The target was a YkuS family protein from Clostridia, or possibly one domain of it: MSFLIAVDDSLHGIRDALRQKGYQTVELTYADFRDVDAYVIDQSNKDLVRIKNTIADEPVIAASDDDAARVINTLRDKLKVYEKELNEP

The starting binder was a nanobody (VHH) of 125 residues: EVQLVESGGGLVQAGGSLRLFCAASGFTIKNYVVAWLRQAPGKRREWVAYINPDGSTEYADSVRDRFTISRDNAKNTVSLQMNSLKPEDTAIYFCAAVRPYGSYSDDSGDGGSHWGQGTQVTVSS

Computed backbone of the complex, before any changes:
């Protein structure tokens, strides 16, 4: 089973890191049309507060593109995903 | 007043074709991403297709090669041509419009997205 993560377009490094860990990703623009499991939004995004207030049930993580490790750990905790259960490197 | 209104739904035989229209009023659709979504009885709403302001399109795998989304900015409309229809395509079809990321402006009065009321499509064997 694969989770779908909405990732802010500016966060290319995070998007690639999530895909390498087995997540599916979609651009934030299209997130309203998809069944998204979590959101990763650029912490400098001017709409960050509005987006956080709109999203009721899914985790929302504010990050910069160099935060990939923190984002992955946060998603694992919030989505109850354990790395050794998915794939032990 | 900002509105999206769907039309063109109806009853059609399997293997047949139907064309849905989404007409916008109160705003100009040319700068919006427009999507069609559908919801079958007892199922979650799912996306079907979307079209970007530059004309590029994406389709769900279940409808790829059978459905075509297109926009007519002069008429302020988007359409969905549905060919080779199957009973599993039976659903209420909704259109929605959102501004692309990075095109969000001080025009927050629009709320960022607009949704239609839906039109019923029923595909019989």
């Amino acid at each position: 089973m694969s989770f779908l993560i909405a990732v802010d377009d500016s966060l290319h490094g995070i998007r690639d890191a999530l895909r390498q860990k087995g997540y599916q990703t979609v651009e934030l623009t299209y997130a309203d049309f998809r069944d998204v499991d979590a959101y990763v939004i650029d912490q400098s995004n001017k709409d960050l507060v509005r987006i956080k207030n709109t999203i009721a049930d899914e985790p929302v993580i504010a990050a910069s593109d160099d935060d990939a490790a923190r984002v992955i750990n946060t998603l694992r905790d919030k989505l109850k995903v354990y790395e050794k259960e998915l794939n032990e490197p | 007043e900002v509105q999206l209104v769907e039309s063109g739904g109806g009853l059609v035989q399997a293997g047949g074709s139907l064309r849905l229209f989404c007409a916008a009023s109160g705003f100009t659709i040319k700068n919006y991403v427009v999507a069609w979504l559908r919801q079958a009885p007892g199922k979650r709403r799912e996306w079907v297709a979307y079209i970007n302001p530059d004309g590029s399109t994406e389709y769900a795998d279940s409808v790829r090669d059978r459905f075509t989304i297109s926009r007519d900015n002069a008429k302020n409309t988007v359409s969905l041509q549905m060919n080779s229809l199957k009973p599993e395509d039976t659903a209420i079809y909704f259109c929605a419009a959102v501004r692309p990321y990075g095109s969000y402006s001080d025009d927050s009065g629009d709320g960022g997205s607009h949704w239609g009321q839906g039109t019923q499509v029923t595909v019989s064997s």

Residues are numbered sequentially along each chain, not by an antibody scheme. All structures and binding effects described here were predicted by computer, and none was measured in a laboratory.

The site centered on two aromatic residues in a helical stretch of the target, Tyr30 and Phe33. Binder Val33, in CDR1, touched both rings, while binder Ala35, Leu37, Trp47 and Val98 gathered around Phe33, with Trp47 also reaching target Arg34. From CDR2, Tyr50 lay against target Tyr30 and Asn52 hydrogen-bonded to it. From CDR3, Tyr101 extended to target Asp8, Thr29 and Asn45.

The first binder mutant combined p.Lys30Arg, p.Val33Ala and p.Tyr101Ser. Lys30 had no lasting contact, Val33 touched both target rings, and Tyr101 made a backbone hydrogen bond to target Thr29 and another hydrogen bond to Asn45. The mutant scored below the starting design and could not be placed reliably on the target. Shrinking two interface side chains together may have removed too much packing.

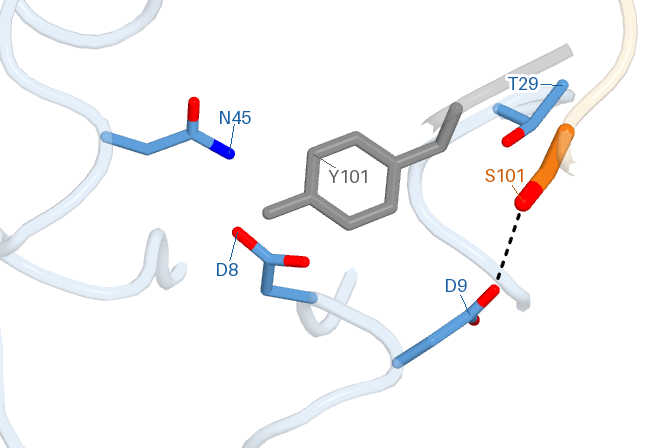
Substitution p.Tyr101Ser, with the old side chain in gray, the new one in orange, and target Asp8, Asp9, Thr29 and Asn45 in blue. Here and below, any dashes link polar atoms that lie close in one sampled model; some don't hold up in repeat predictions, and the text doesn't count them.

Next, p.Tyr101Ser was made alone, removing the ring that lay against target Asp8, Thr29 and Asn45. This mutant scored about level with the start, which was retained. Serine only grazed Thr29, but binder Tyr104 now met target Ile51, perhaps in compensation. The previous decline therefore seemed to require at least one of the other substitutions.

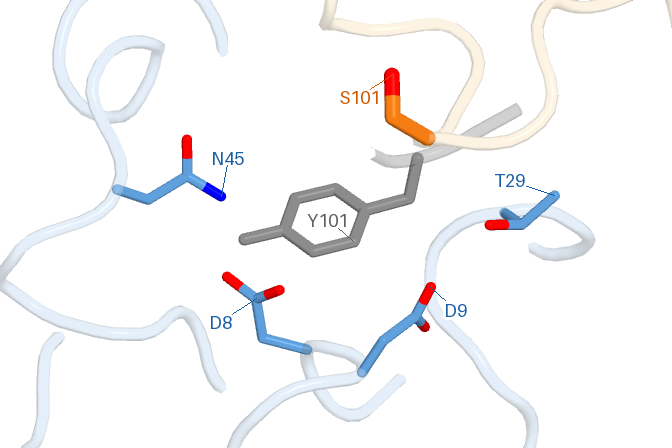
Substitution p.Tyr101Ser beside target Asp8, Asp9, Thr29 and Asn45.

The combination of p.Tyr50Arg, p.Asn52Arg and p.Tyr101Val altered both CDR2 contacts with target Tyr30, along with the tyrosine at target Thr29. It underperformed the start in silico and gave no dependable model of the complex. Two long, positively charged side chains may have been poor replacements for the ring and amide beside Tyr30.

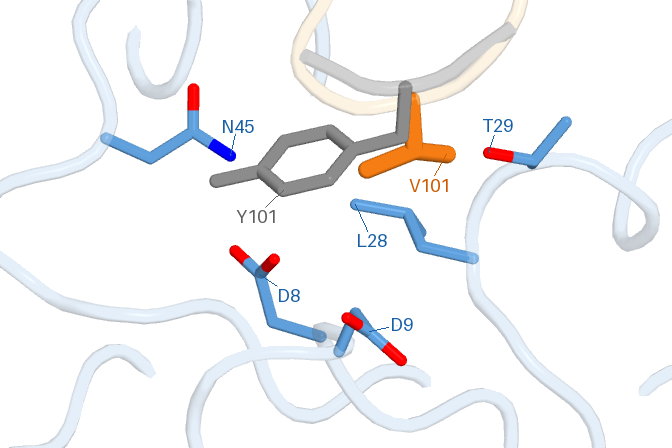
Substitution p.Tyr101Val, overlaid on the earlier design's pose, near target Asp8, Leu28, Thr29 and Asn45.

Substitutions p.Glu58Asp, p.Ser105Gly and p.Ser108Pro changed residues that had no stable hold on the target. The result was essentially a tie with the start, and none was kept. The new residues made no lasting contacts either, and binder Tyr101 let go of target Asn45 at no evident cost.

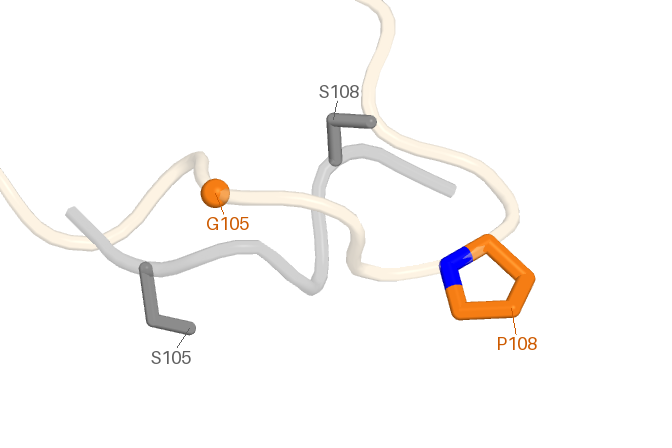
Substitutions p.Ser105Gly and p.Ser108Pro, with no target residue near enough to draw.

With p.Val33Leu, the side chain touching target Tyr30 and Phe33 grew by one carbon. The mutant scored below the start, and its position on the target was uncertain. Leucine is longer than valine and branches farther from the backbone, so it may have fitted poorly against the two rings despite being hydrophobic.

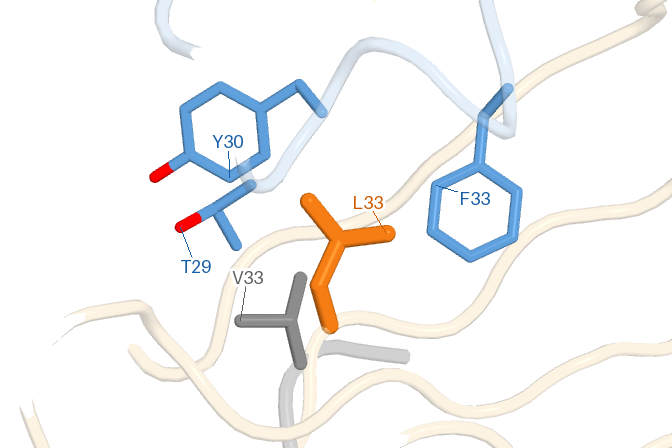
Substitution p.Val33Leu beside target Thr29, Tyr30 and Phe33.

Substitution p.Tyr50Trp enlarged the CDR2 ring that rested on target Tyr30. It outperformed the start in silico and became the best design so far. Tryptophan contacted both Tyr30 and Phe33, and binder Ala96 also met Phe33, although binder Tyr101 lost target Asp8 and Asn45. The broader indole ring probably covered the aromatic patch more completely.

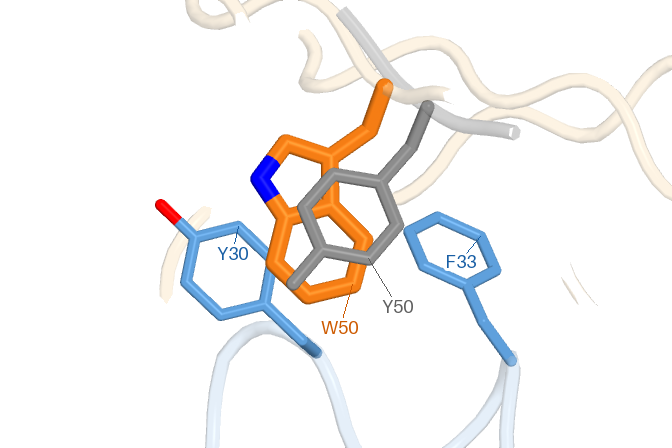
Substitution p.Tyr50Trp beside target Tyr30 and Phe33.

Onto this design came p.Val98Arg, p.Gly102Tyr and p.Ser108Trp. Val98 had lain against target Phe33, Gly102 had brushed target Lys46 and Asp47, and Ser108 had no regular partner. The mutant scored above the best design so far, and all three substitutions were carried forward. Trp108 settled against target Asp47, Arg50 and Ile51, with a backbone hydrogen bond to Arg50, whereas Arg98 and Tyr102 made only glancing contacts. Hydrogen bonds also formed from binder Tyr101 to target Asn45 and Asp47, and from binder Ser113 to target Asp32. Engaging a second patch was a plausible source of the gain, but this mutant did not separate the three changes.

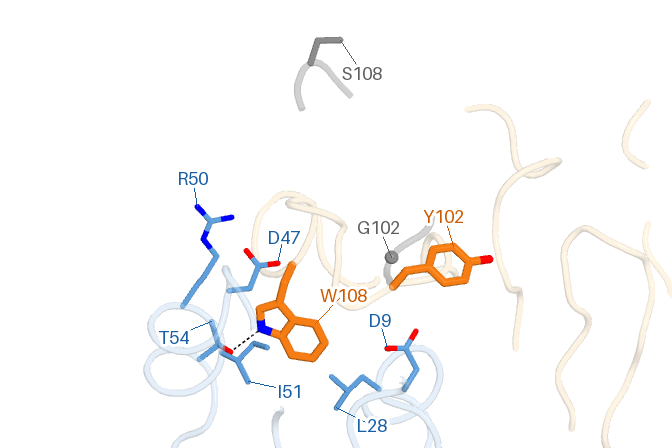
Substitutions p.Ser108Trp and p.Gly102Tyr, with the old binder overlaid on the new pose, near target Asp9, Asp47, Arg50 and Ile51.

Substitution p.Trp108Pro then replaced the indole lying on target Asp47, Arg50 and Ile51. The mutant scored below the best design so far. Proline made no lasting contact, and binder Tyr101 lost its hydrogen bonds to target Asn45 and Asp47. A new salt bridge from binder Arg98 to target Asp32 did not make up the difference, suggesting that Trp108 mattered in its own right.

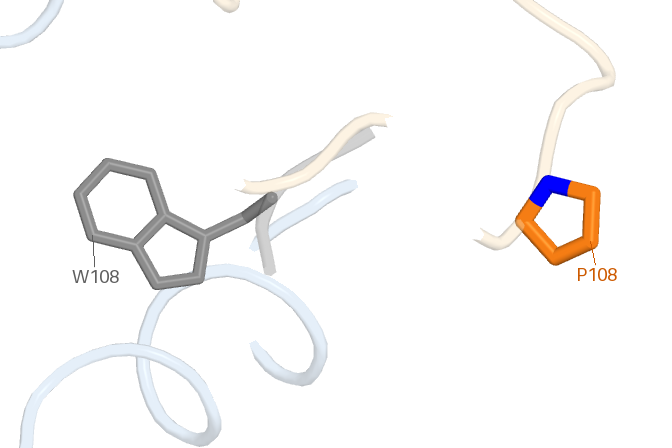
Substitution p.Trp108Pro, with the old binder overlaid on the new pose and no target residue near enough to draw.

The reversion p.Trp50Tyr changed a residue that by now spanned target Tyr30, Phe33 and Arg34. It underperformed the best design so far by a wide margin in silico. Tyrosine still touched both rings but no longer reached Arg34, and binder Trp47 lost contact with Phe33. An aromatic side chain was apparently not enough here without the indole's larger surface.

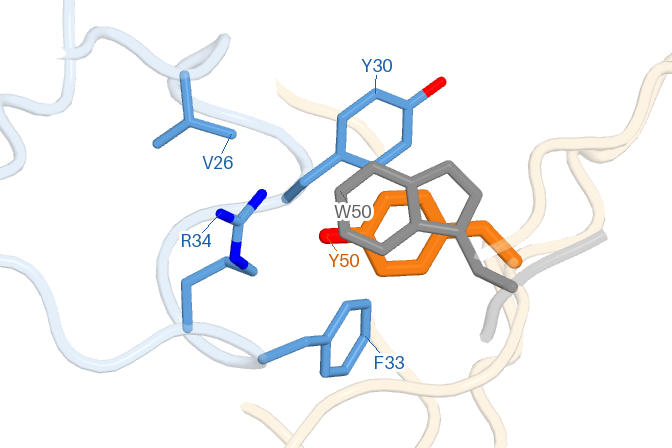
Substitution p.Trp50Tyr beside target Val26, Tyr30, Phe33 and Arg34.

In p.Trp108Met, a flexible hydrophobic chain replaced the ring at target Asp47, Arg50 and Ile51. This mutant scored below the best design so far. Methionine found no stable contact, and binder Tyr101 lost its hydrogen bond to Asp47. The patch seemed to favor a broad, rigid surface over hydrophobicity alone.

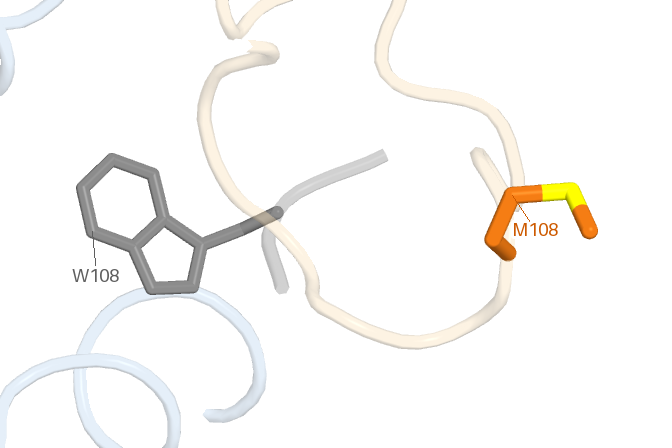
Substitution p.Trp108Met, with the old binder overlaid on the new pose and no target residue within drawing range.

Another mutant carried p.Trp50Tyr, p.Glu58Asp and p.Trp108Ser, exchanging the tryptophan at each patch and a glutamate outside the interface. It scored far below the best design so far. Tyr50 touched only target Tyr30, neither Asp58 nor Ser108 engaged the target, and binder Tyr101 lost hydrogen bonds to target Thr29 and Asp47. This agreed with the single substitutions of each tryptophan.

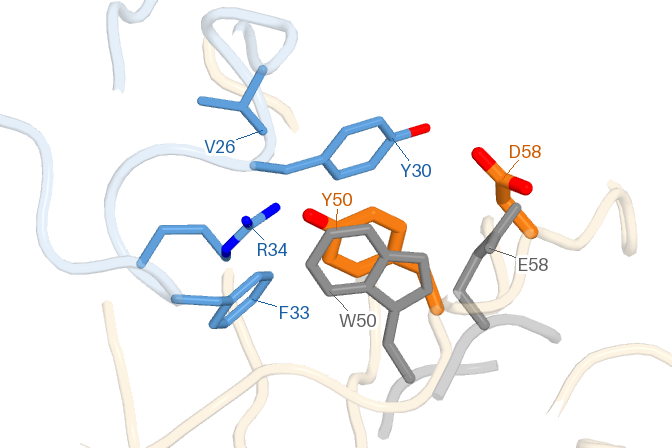
Substitutions p.Trp50Tyr and p.Glu58Asp, with target Val26, Tyr30, Phe33 and Arg34.

Substitutions p.Trp50Val, p.Ser105His and p.Gly109Arg were made together. Trp50 had covered the aromatic patch, Ser105 had no steady partner, and Gly109 had skimmed target Arg50. In silico, the mutant greatly underperformed the best design so far, and no reliable pose emerged. Losing the indole was a likely contributor, and a new arginine near target Arg50 may have added repulsion.

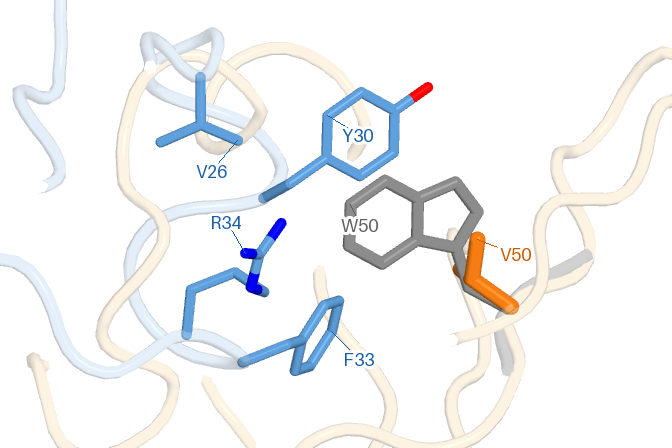
Substitution p.Trp50Val, overlaid on the earlier design's pose, near target Tyr30, Phe33 and Arg34.

The next mutant combined p.Tyr101Phe, p.Asp107Arg and p.Trp108Ser. Tyr101 had touched target Leu28 and hydrogen-bonded to Thr29, Asn45 and Asp47, Asp107 had brushed target Asp47, and Trp108 had covered the second patch. The mutant scored below the best design so far. Phenylalanine, which lacks the hydroxyl, kept only the backbone bond to Thr29, and Arg107 and Ser108 made no lasting contacts. The missing hydroxyl and the missing indole could each have contributed.

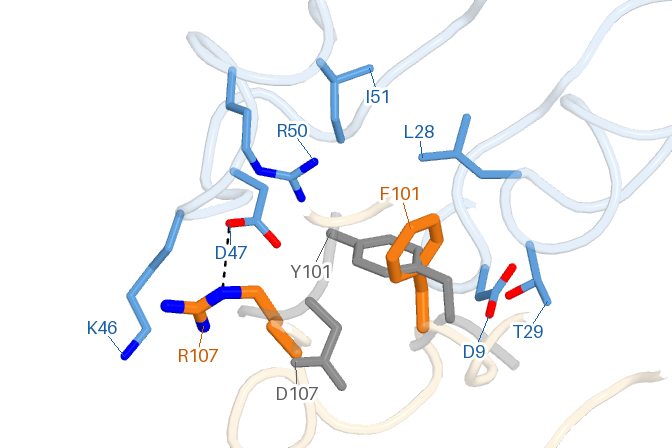
Substitutions p.Tyr101Phe and p.Asp107Arg near target Leu28, Thr29, Asp47 and Arg50.

Among p.Ile29Phe, p.Tyr104Ser and p.Ser113Ile, only the last altered a contact residue, the serine hydrogen-bonded to target Asp32. The mutant scored above the best design so far and replaced it. Ile113 joined the cluster around target Phe33, binder Arg98 formed a salt bridge with Asp32, and binder Tyr101 gained target Ile51. Binder Phe29 and Ser104 stayed out of the interface. Fuller burial of Phe33 was a reasonable explanation, since the salt bridge had also appeared in lower-scoring mutants, but p.Ser113Ile was not tested alone.

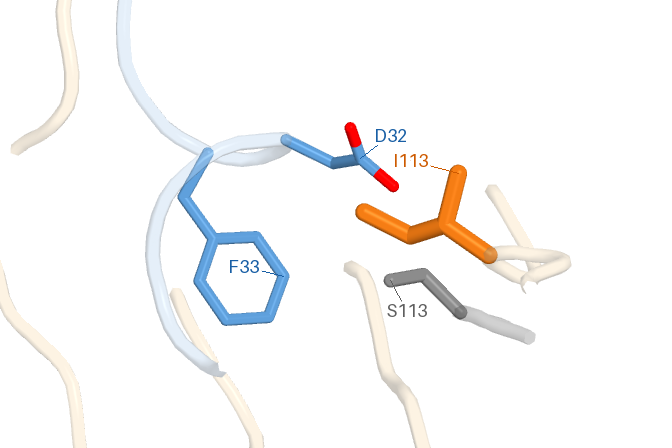
Substitution p.Ser113Ile beside target Asp32 and Phe33.

That design then received p.Asn52Thr, p.Tyr102Gly and p.Trp108Pro. Asn52 had hydrogen-bonded to target Tyr30, Tyr102 had grazed target Asp9, and Trp108 now lay across target Asp47, Arg50, Ile51 and Thr54. The mutant scored far below the best design so far, with no trustworthy placement on the target. Proline at 108 had already been costly alone, and disturbing Asn52 may have weakened the aromatic patch contact as well.

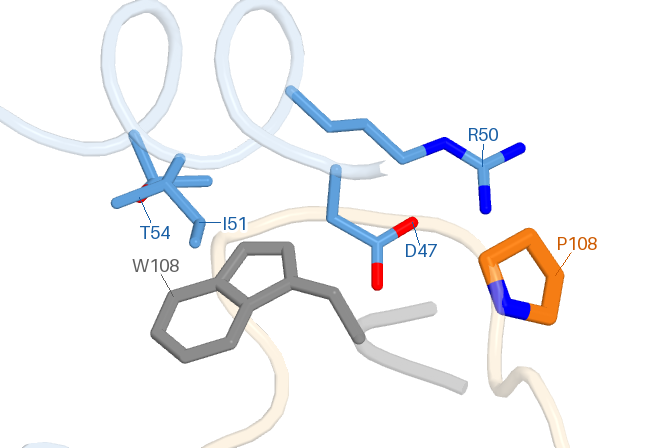
Substitution p.Trp108Pro, overlaid on the earlier design's pose, near target Asp47, Arg50, Ile51 and Thr54.

Substitution p.Trp108Asp put a small acid in place of the same tryptophan, which also made a backbone hydrogen bond to target Asp47. It heavily underperformed the best design so far in silico. Aspartate merely brushed target Arg50, forming no salt bridge, and hydrogen bonds from binder Tyr101 to Asp47 and binder Asp106 to target Lys46 disappeared. A short carboxylate probably could not cover target Ile51 and may have been repelled by Asp47.

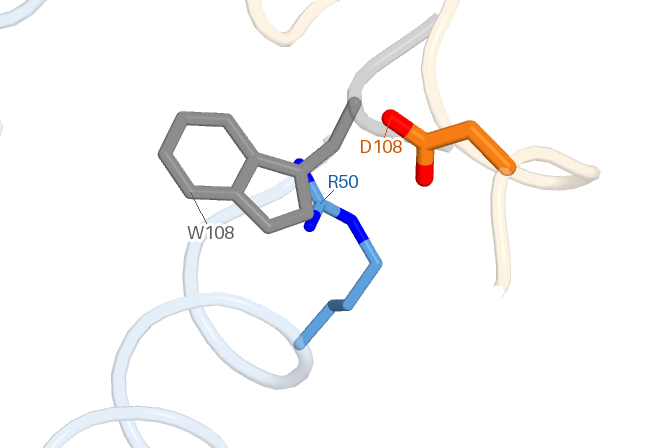
Substitution p.Trp108Asp, with the old binder overlaid on the new pose, near target Arg50.

Substitutions p.Pro100Ser, p.Ser104Gly and p.Asp110Asn all lay in CDR3. Pro100 and Asp110 had lightly touched target Thr29 and Thr54, respectively, and Ser104 had no regular contact. The mutant scored far below the best design so far. Direct contacts at these positions changed little, but binder Tyr101 lost its hydrogen bonds to target Thr29 and Asp47. Removing a proline and adding a glycine both free the backbone, so the loop may have held its shape less well.

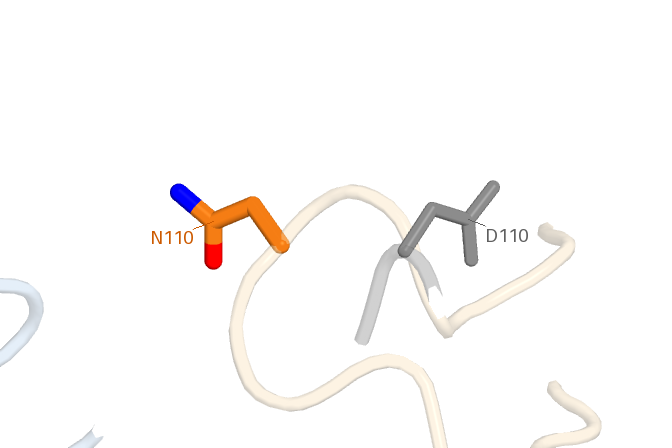
Substitution p.Asp110Asn, with the old binder overlaid on the new pose and no target residue close enough to show.

A further mutant carried p.Val33Thr, p.Ser103Gly and p.Asp106Glu. Val33 had touched both target rings, Ser103 had skimmed target Asp9, and Asp106 had a backbone hydrogen bond to target Lys46. It underperformed the best design so far by a large margin in silico. The new residues kept these contacts, and only binder Tyr101's packing against target Asp47 was lost, so the contacts did not explain the drop. A hydroxyl in a hydrophobic spot, or a looser loop, might have been responsible.

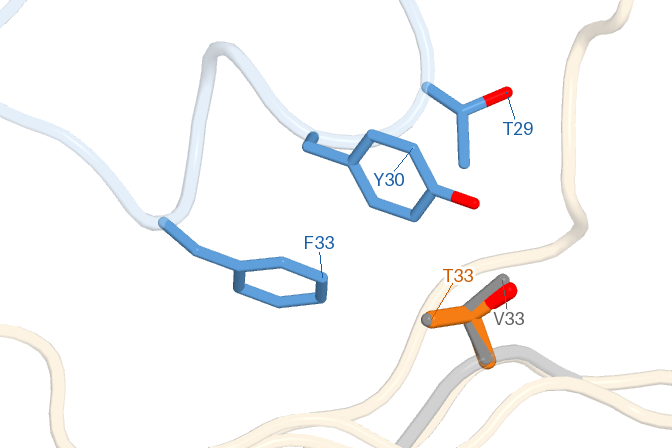
Substitution p.Val33Thr beside target Thr29, Tyr30 and Phe33.

Substitutions p.Trp50Ser, p.Ala97Met and p.Arg98Val were also combined. Trp50 had spanned target Tyr30, Phe33 and Arg34, Ala97 had no lasting contact, and Arg98 had paired with target Asp32 while resting on Phe33. The mutant scored far below the best design so far and yielded no dependable complex. Loss of the indole probably contributed, as in every other replacement of Trp50, and valine could not sustain a salt bridge.

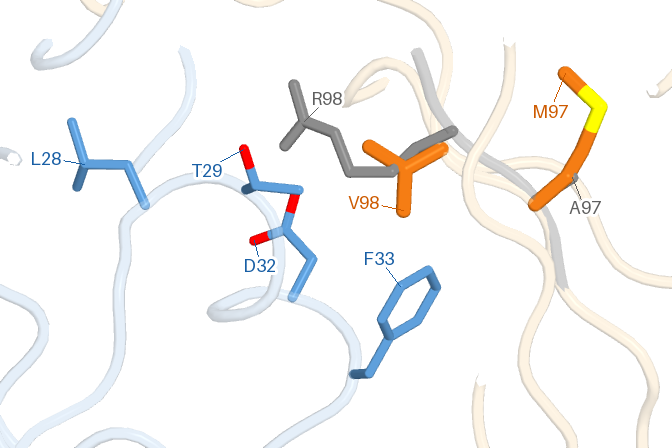
Substitutions p.Arg98Val and p.Ala97Met, overlaid on the earlier design's pose, near target Thr29, Asp32 and Phe33.

The best design overall carried p.Ile29Phe, p.Tyr50Trp, p.Val98Arg, p.Gly102Tyr, p.Tyr104Ser, p.Ser108Trp and p.Ser113Ile. It scored far above the start, and its interface was predicted with moderate confidence.

Its sequence was: EVQLVESGGGLVQAGGSLRLFCAASGFTFKNYVVAWLRQAPGKRREWVAWINPDGSTEYADSVRDRFTISRDNAKNTVSLQMNSLKPEDTAIYFCAARRPYYSSSDDWGDGGIHWGQGTQVTVSS

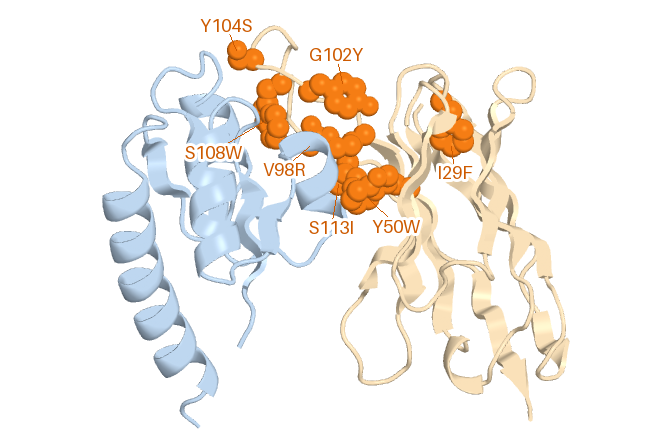
The final complex, with the target in pale blue, the binder in pale orange, and side chains that differ from the start as orange spheres.

For this target, the predictions favored a binder that covered two patches, each with a tryptophan. At target Tyr30, Phe33 and Arg34, they preferred binder Trp50, accompanied by a compact Val33, a hydrogen-bonding Asn52 and the hydrophobic Ala35, Leu37, Trp47, Ala96 and Ile113. Binder Arg98 met target Asp32 at the edge, although neither it nor Ile113 was assessed alone. At target Asp47, Arg50, Ile51 and Thr54, they preferred the broad ring of binder Trp108, with binder Tyr101 linking the patches through hydrogen bonds to target Thr29, Asn45 and Asp47.

The predictions disfavored every tested replacement of either tryptophan, even an aromatic or hydrophobic one, as well as leucine at binder position 33. On the weaker evidence of combined substitutions, they also argued against arginines facing target Tyr30, a smaller or polar side chain in place of binder Val33, and added flexibility in CDR3 near Tyr101.